The target was a DUF4926 domain-containing protein from Pseudarthrobacter: MSKPKPLAVFRDSEEHPMNEVLADFIGSVVTVTRKDGRRHWGLLRPEVLDDYEVVMPDTGAPLATFDRQEIVELAVWSEA

The starting binder was an antibody Fv: VH: QVQLQESGPGLVAPSQSLSITCTVSGFSLTDYGVNWVRQPPGKGLEWLGMIFSDSDAYYNSALKSRLSISKDNSKSQVFLKMNSLHTDDTARYYCARINGSKTDYWGQGTTLTVSS VL: DIVLTQSPASLSASVGETVTITCRASGNVAEFLAWYQQKQGKSPQLLVYSADELGDGVPSRFSGSGSGTQYSLKINSLQPEDFGSYYCQHLDEDSYTFGGGTKLEIK

Co-folded model of the target and the binder:
Amino acid sequence: MSKPKPLAVFRDSEEHPMNEVLADFIGSVVTVTRKDGRRHWGLLRPEVLDDYEVVMPDTGAPLATFDRQEIVELAVWSEA
Amino acid sequence: QVQLQESGPGLVAPSQSLSITCTVSGFSLTDYGVNWVRQPPGKGLEWLGMIFSDSDAYYNSALKSRLSISKDNSKSQVFLKMNSLHTDDTARYYCARINGSKTDYWGQGTTLTVSS
Amino acid sequence: DIVLTQSPASLSASVGETVTITCRASGNVAEFLAWYQQKQGKSPQLLVYSADELGDGVPSRFSGSGSGTQYSLKINSLQPEDFGSYYCQHLDEDSYTFGGGTKLEIK
């Protein structure tokens, strides 16, 4: 099944630093893209310090954890 | 300067195995992923598989049973292995760097001919 | 698995013309779509990623557009160096798919 169109796509930049963008979308369903091209989908939640995680939206089961500095692109599928 | 260079055997007999090495420079395999792509003579590009910085690898579903991708970060090398070769595997084989949503640097490719 | 269908398969055009190449996906690819140029005898080179973002050093006469299942690459004011083959490509979390290619030839 192909993915729906995202509501917004953000790329790490001076205009949109990823550390600010990630915080704005806590509680949203997102796809994050790492520098090496790996992607993770799920509900965005904060972790300790500067880490974030994505979890299964309906169960809360953890799917991936990442530091904000590992992410180069964020696609937002739902509103926070 | 970012560079990737493929090296392989050139000519292989049917039913044997292929090993191609992608040697990279100008970046670390701990930071970026690598794609493998082939192109049969006069035909289009076919994705074979990819390996991420943590060594997790994914493969073209039609070829998965015959493919293995691995790497050695300290040698800056990525390895493609393909078993049970047949003449349809004759192609130019490329490796390419994955940088976020971009596949931005490609090797020159190495030609494999599968023939008796 | 997503299938990408490019059209036309081949195209003849003159220097200075504007051309459009299309890529249709069998399912919604959510703008995770790239375009590559391959000149004869050379490796592919990235032109566009994420549907409409130009790769580094790519001239502004190239542009990508589209959403859902329909995507296009437009080349304004063709130059002699633009002749070659063009491929669309989709990258998902665990797969990578190319279209069949479009050959752009000098008229």

Binder residues carry H: for the heavy chain or L: for the light, target residues have no prefix, and numbering is sequential along each chain. The heavy chain met the target's K35–D36 loop and the adjoining G37 and R38. The light chain reached R11, W77 and the N-terminal tail, and both chains touched R39 and E73. All structures and binding effects here were computed, not measured.

## Variant 1: H:32

The first substitution was Y to E at position H:32, whose ring rested against K35. Per the model, it probably lowered affinity. The glutamate only grazed K35 and D36, suggesting that an opposite charge was a poor trade for a ring against the lysine.

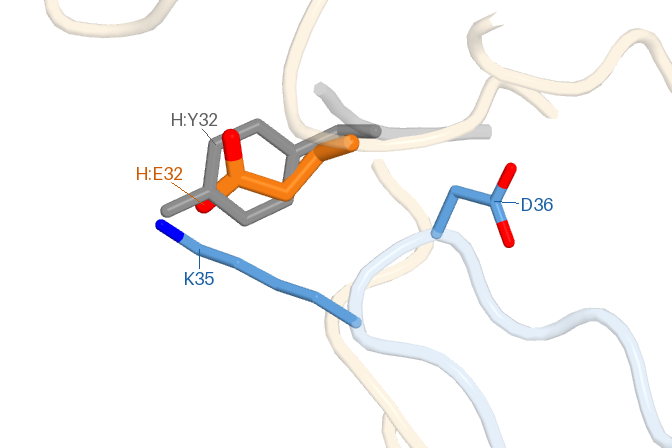
Y to E at H:32 near K35 and D36, with the old side chain gray, the new one orange and target residues blue. These views use one predicted model apiece and draw its polar contacts as dashes; only those that persist from model to model count as bonds in the text.

## Variant 2: H:98

I to L at position H:98 altered a residue that skimmed K35, D36 and G37. Benchmarked against the current lead, still the starting design, it ranked about equally for predicted binding and was not kept. Leucine likewise brushed K35 and D36, so the swap probably had little to disturb.

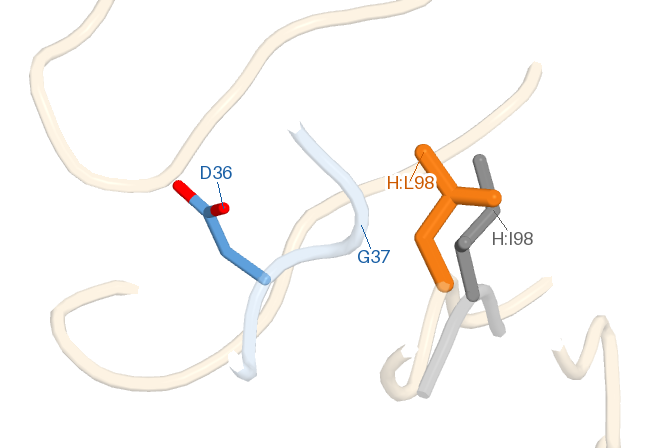
I to L at H:98, with D36 and G37.

## Variant 3: H:52

F to K at position H:52 replaced a ring lying across D36, G37 and R38. In the model, this seemed to strongly disfavor complex formation. The variant could not be placed reliably, leaving its contacts unknown. Losing a flat surface and adding positive charge near R38 were both plausible costs.

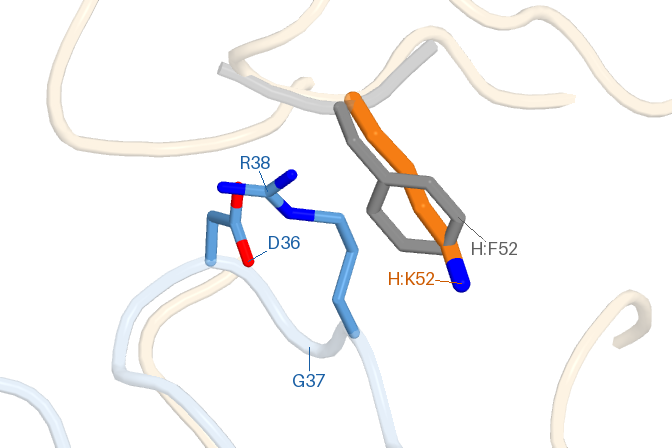
F to K at H:52, with D36, G37 and R38.

## Variant 4: H:100

G to Y at position H:100 added a side chain where the backbone hydrogen-bonded to that of K35. The binder's predicted hold was weaker. The bond survived and tyrosine met K35 and V72, but L:F32 lost W77. The added bulk may have shifted the fit elsewhere.

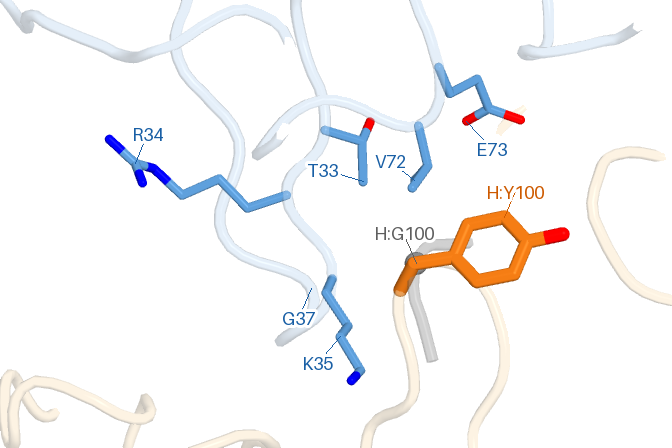
G to Y at H:100, with K35, V72 and nearby target residues.

## Variant 5: H:53 and H:58

This variant combined S to W at position H:53 with Y to W at position H:58. The serine hydrogen-bonded to D36 through both side chain and backbone, while the tyrosine had no consistent target contact. Much predicted affinity was lost.

H:W53 still lay against D36 but kept only the backbone bond, and H:W58 found no stable partner. Packing also vanished between H:F52 and G37, H:D56 and R38, and L:F32 and W77. Replacing the small hydroxyl was a plausible cause, though neither substitution was tested alone.

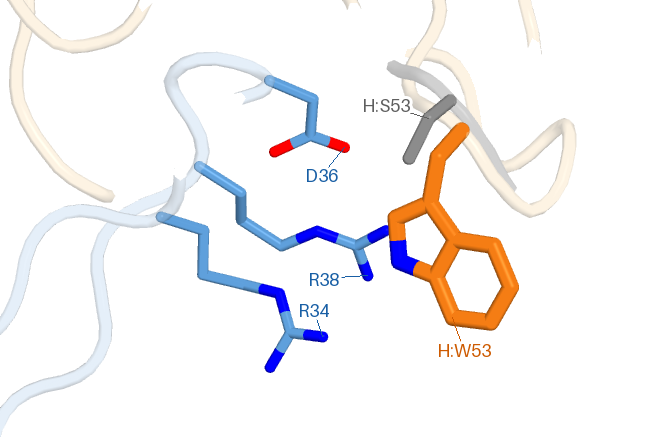
S to W at H:53, with R34, D36 and R38.

## Variant 6: L:31

E to F at position L:31 changed a residue that only brushed K5. Modelled binding was likely better, and this variant became the current lead. The ring settled onto P6 and V9, although H:S101 lost its hydrogen bond to R39. Covering that nonpolar patch probably outweighed the loss.

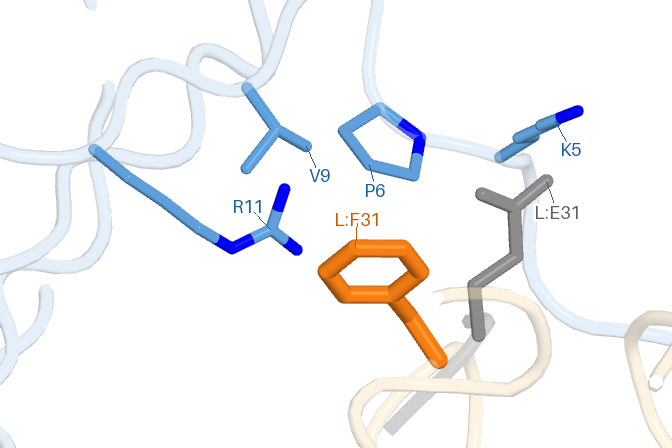
E to F at L:31, with K5, P6, V9 and R11.

## Variant 7: L:32

F to Y at position L:32 added a hydroxyl to a ring lying against R39. The model indicated a probable boost in affinity, and the substitution was carried forward. Tyrosine kept the R39 contact with no new hydrogen bond evident, so its own contacts did not explain the gain.

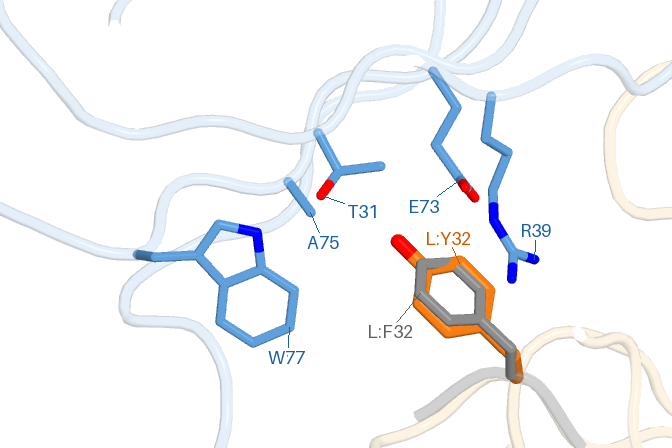
F to Y at L:32, with R39, W77 and nearby target residues.

## Variant 8: H:100 and L:31

G to W at position H:100 was paired with F to L at position L:31. The glycine bonded to the K35 backbone, and the phenylalanine by now covered P6, V9, E73 and A75. The pair ranked far below the current lead for predicted binding.

Tryptophan kept the backbone bond and touched R11, K35, V72 and E73, while leucine reached only P6 and V9. Hydrogen bonds from H:D31 to D36 and H:S101 to E73 disappeared, as did L:Y49 packing against R11. Crowding at H:100 would echo variant 4, but the smaller L:31 could also have contributed.

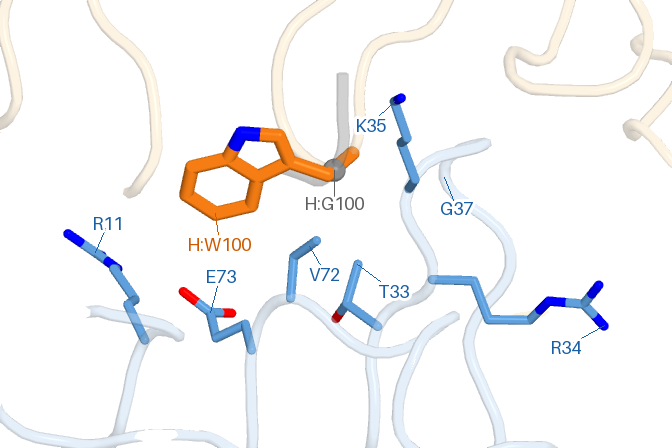
G to W at H:100, with R11, K35, V72, E73 and nearby target residues.

## Variant 9: H:99

N to V at position H:99 replaced a residue in marginal contact with K35. Relative to the current lead, it seemed to disfavor the modelled complex. Valine touched K35 just as lightly, so the contacts offered no explanation.

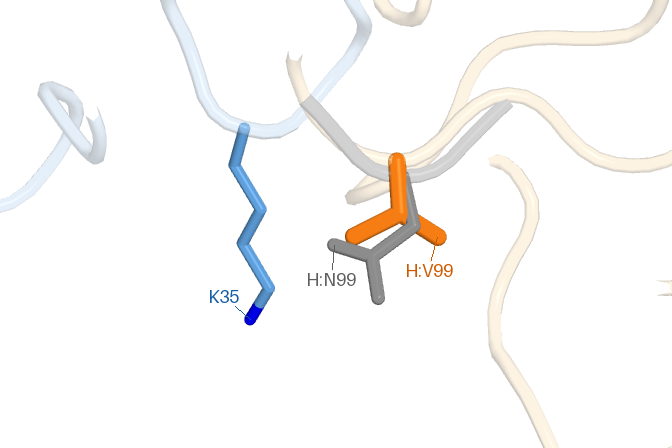
N to V at H:99, with K35.

## Variant 10: L:50

S to A at position L:50 removed a hydroxyl that hydrogen-bonded to R11 and E73. The predicted hold was essentially unchanged, and the serine stayed. Alanine only grazed R11, suggesting that those bonds added little net benefit, perhaps because water could replace them.

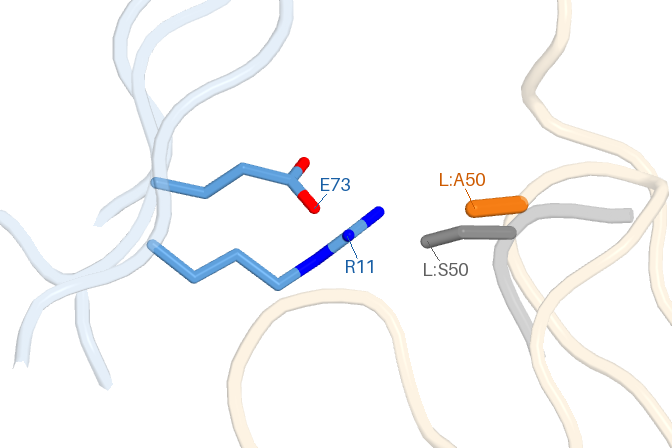
S to A at L:50, with R11 and E73.

## Variant 11: H:99

N to Y at position H:99 revisited the asparagine at the edge of K35. Predicted affinity was neither appreciably gained nor lost, and the current lead stood. Tyrosine did pack against K35, but the extra contact brought no apparent benefit.

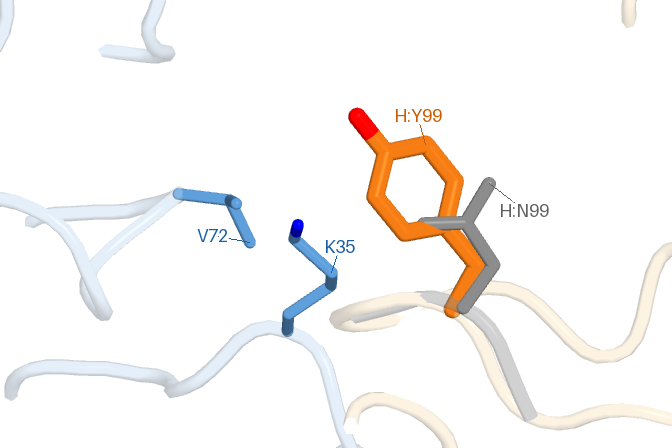
N to Y at H:99, with K35 and V72.

## Variant 12: L:32

Y to E at position L:32 exchanged the ring against R39 for an acid. Computed binding was likely far worse than the current lead's. Glutamate formed a salt bridge with R39, and H:S101 regained its bond there. However, L:F31 lost V9 and A75 while picking up K5, and L:S50 lost E73. An aromatic ring here probably supported the surrounding fit in a way the charge pair could not.

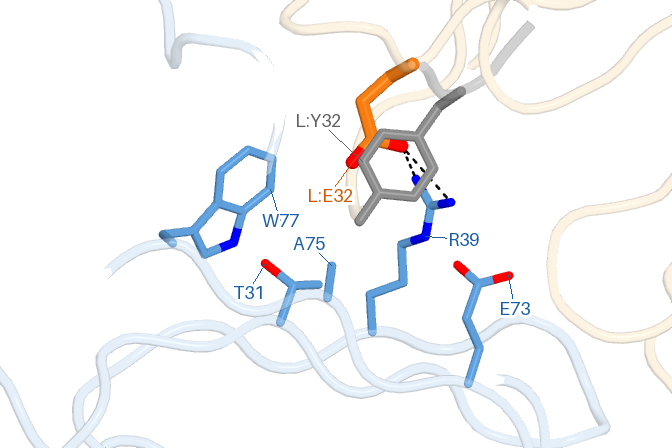
Y to E at L:32, with R39, W77 and nearby target residues.

## Variant 13: L:49

Y to R at position L:49 changed a framework residue resting on R11. According to the model, this probably reduced affinity. Arginine still touched R11 but put two positive charges together, a likely source of repulsion. The L:S50 bond to E73 and L:E93 packing against R39 were also lost.

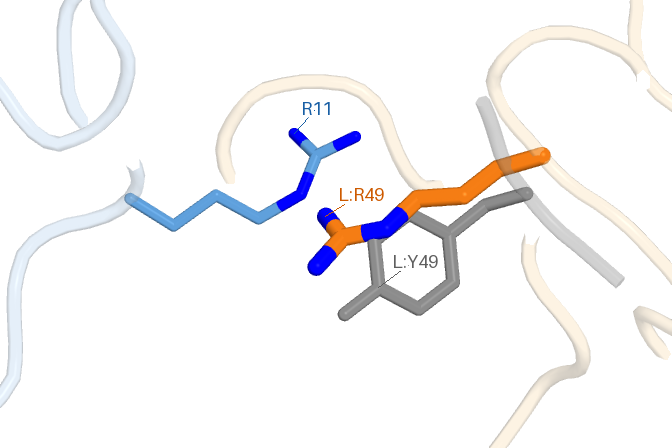
Y to R at L:49, with R11.

## Variant 14: H:54

D to E at position H:54 lengthened an acid that formed a salt bridge with R38. The variant ranked below the current lead for predicted binding. Glutamate paired with R34 instead, while packing was lost between H:D56 and R38 and between L:Y49 and R11. Reach apparently mattered as well as charge.

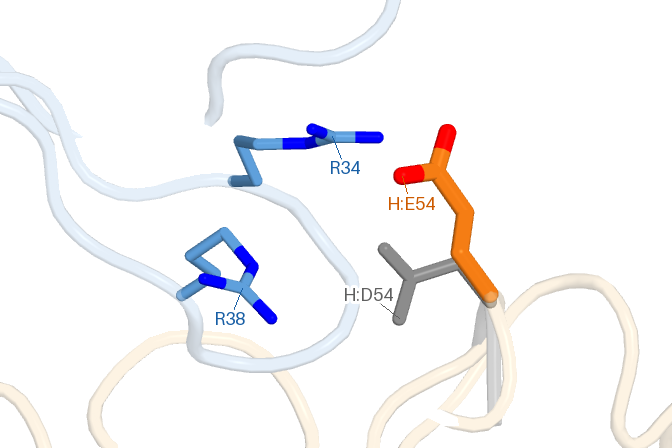
D to E at H:54, with R34 and R38.

## Variant 15: H:101

S to R at position H:101 replaced a small residue hydrogen-bonded to E73. This appeared to strongly disfavor the computed complex. Arginine made a salt bridge with E73, but L:S50 lost its bond to that residue and L:Y49 lost R11. A long, positive side chain may have fitted badly so near R11 and R39.

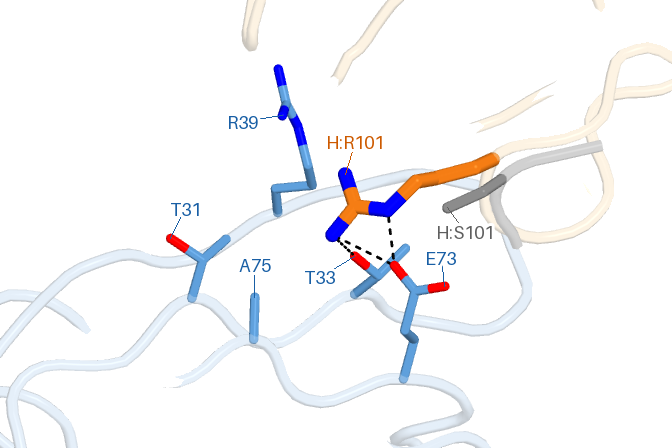
S to R at H:101, with R39, E73 and nearby target residues.

## Variant 16: L:50 and L:91

S to T at position L:50 came with L to N at position L:91. The serine hydrogen-bonded to R11 and E73, and the leucine's backbone to R39. The predicted hold was stronger, making this the current lead.

Threonine bonded only to R11, and asparagine preserved the backbone bond. In the framework, L:S67 gained packing against K5 and L:G68 a backbone bond with P4, while H:D56 and L:E93 stopped packing against R38 and R39, respectively. Closer engagement of the tail may have helped, but neither substitution could be credited alone.

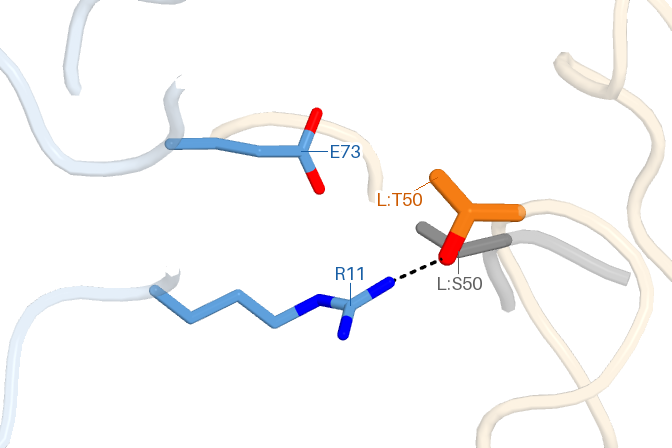
S to T at L:50, with R11 and E73.

## What the predictions favored

The best design overall was variant 16: VH: QVQLQESGPGLVAPSQSLSITCTVSGFSLTDYGVNWVRQPPGKGLEWLGMIFSDSDAYYNSALKSRLSISKDNSKSQVFLKMNSLHTDDTARYYCARINGSKTDYWGQGTTLTVSS VL: DIVLTQSPASLSASVGETVTITCRASGNVAFYLAWYQQKQGKSPQLLVYTADELGDGVPSRFSGSGSGTQYSLKINSLQPEDFGSYYCQHNDEDSYTFGGGTKLEIK

It carried L:F31, L:Y32, L:T50 and L:N91 with an unchanged heavy chain. Its interface was modelled with confidence, and its predicted binding was far better than the starting design's.

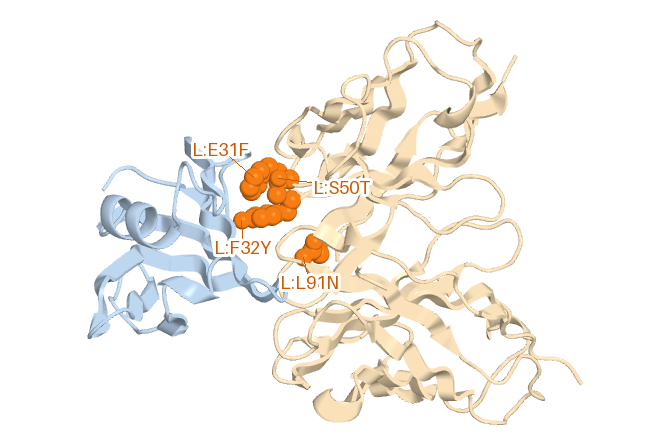
The final complex, with the target pale blue, the binder pale orange and side chains differing from the start as orange spheres.

The predictions favored aromatic rings against this target's nonpolar patch and long basic side chains: L:F31 over P6, V9, A75 and W77, L:Y32 against R39, L:Y49 against R11, H:Y32 against K35, and H:F52 across D36 to R38. Between them, they favored compact residues making specific bonds: H:S53 to D36, H:D54 to R38, H:G100 to the K35 backbone and H:S101 to E73. L:T50 and L:N91 were supported only as a pair.

They argued against trading those rings for charges, placing arginine beside R11, lengthening H:D54, putting valine at H:99, or adding bulk at H:100, H:101 and possibly H:53. Even a new salt bridge went with weaker predicted binding when the contacts around it gave way.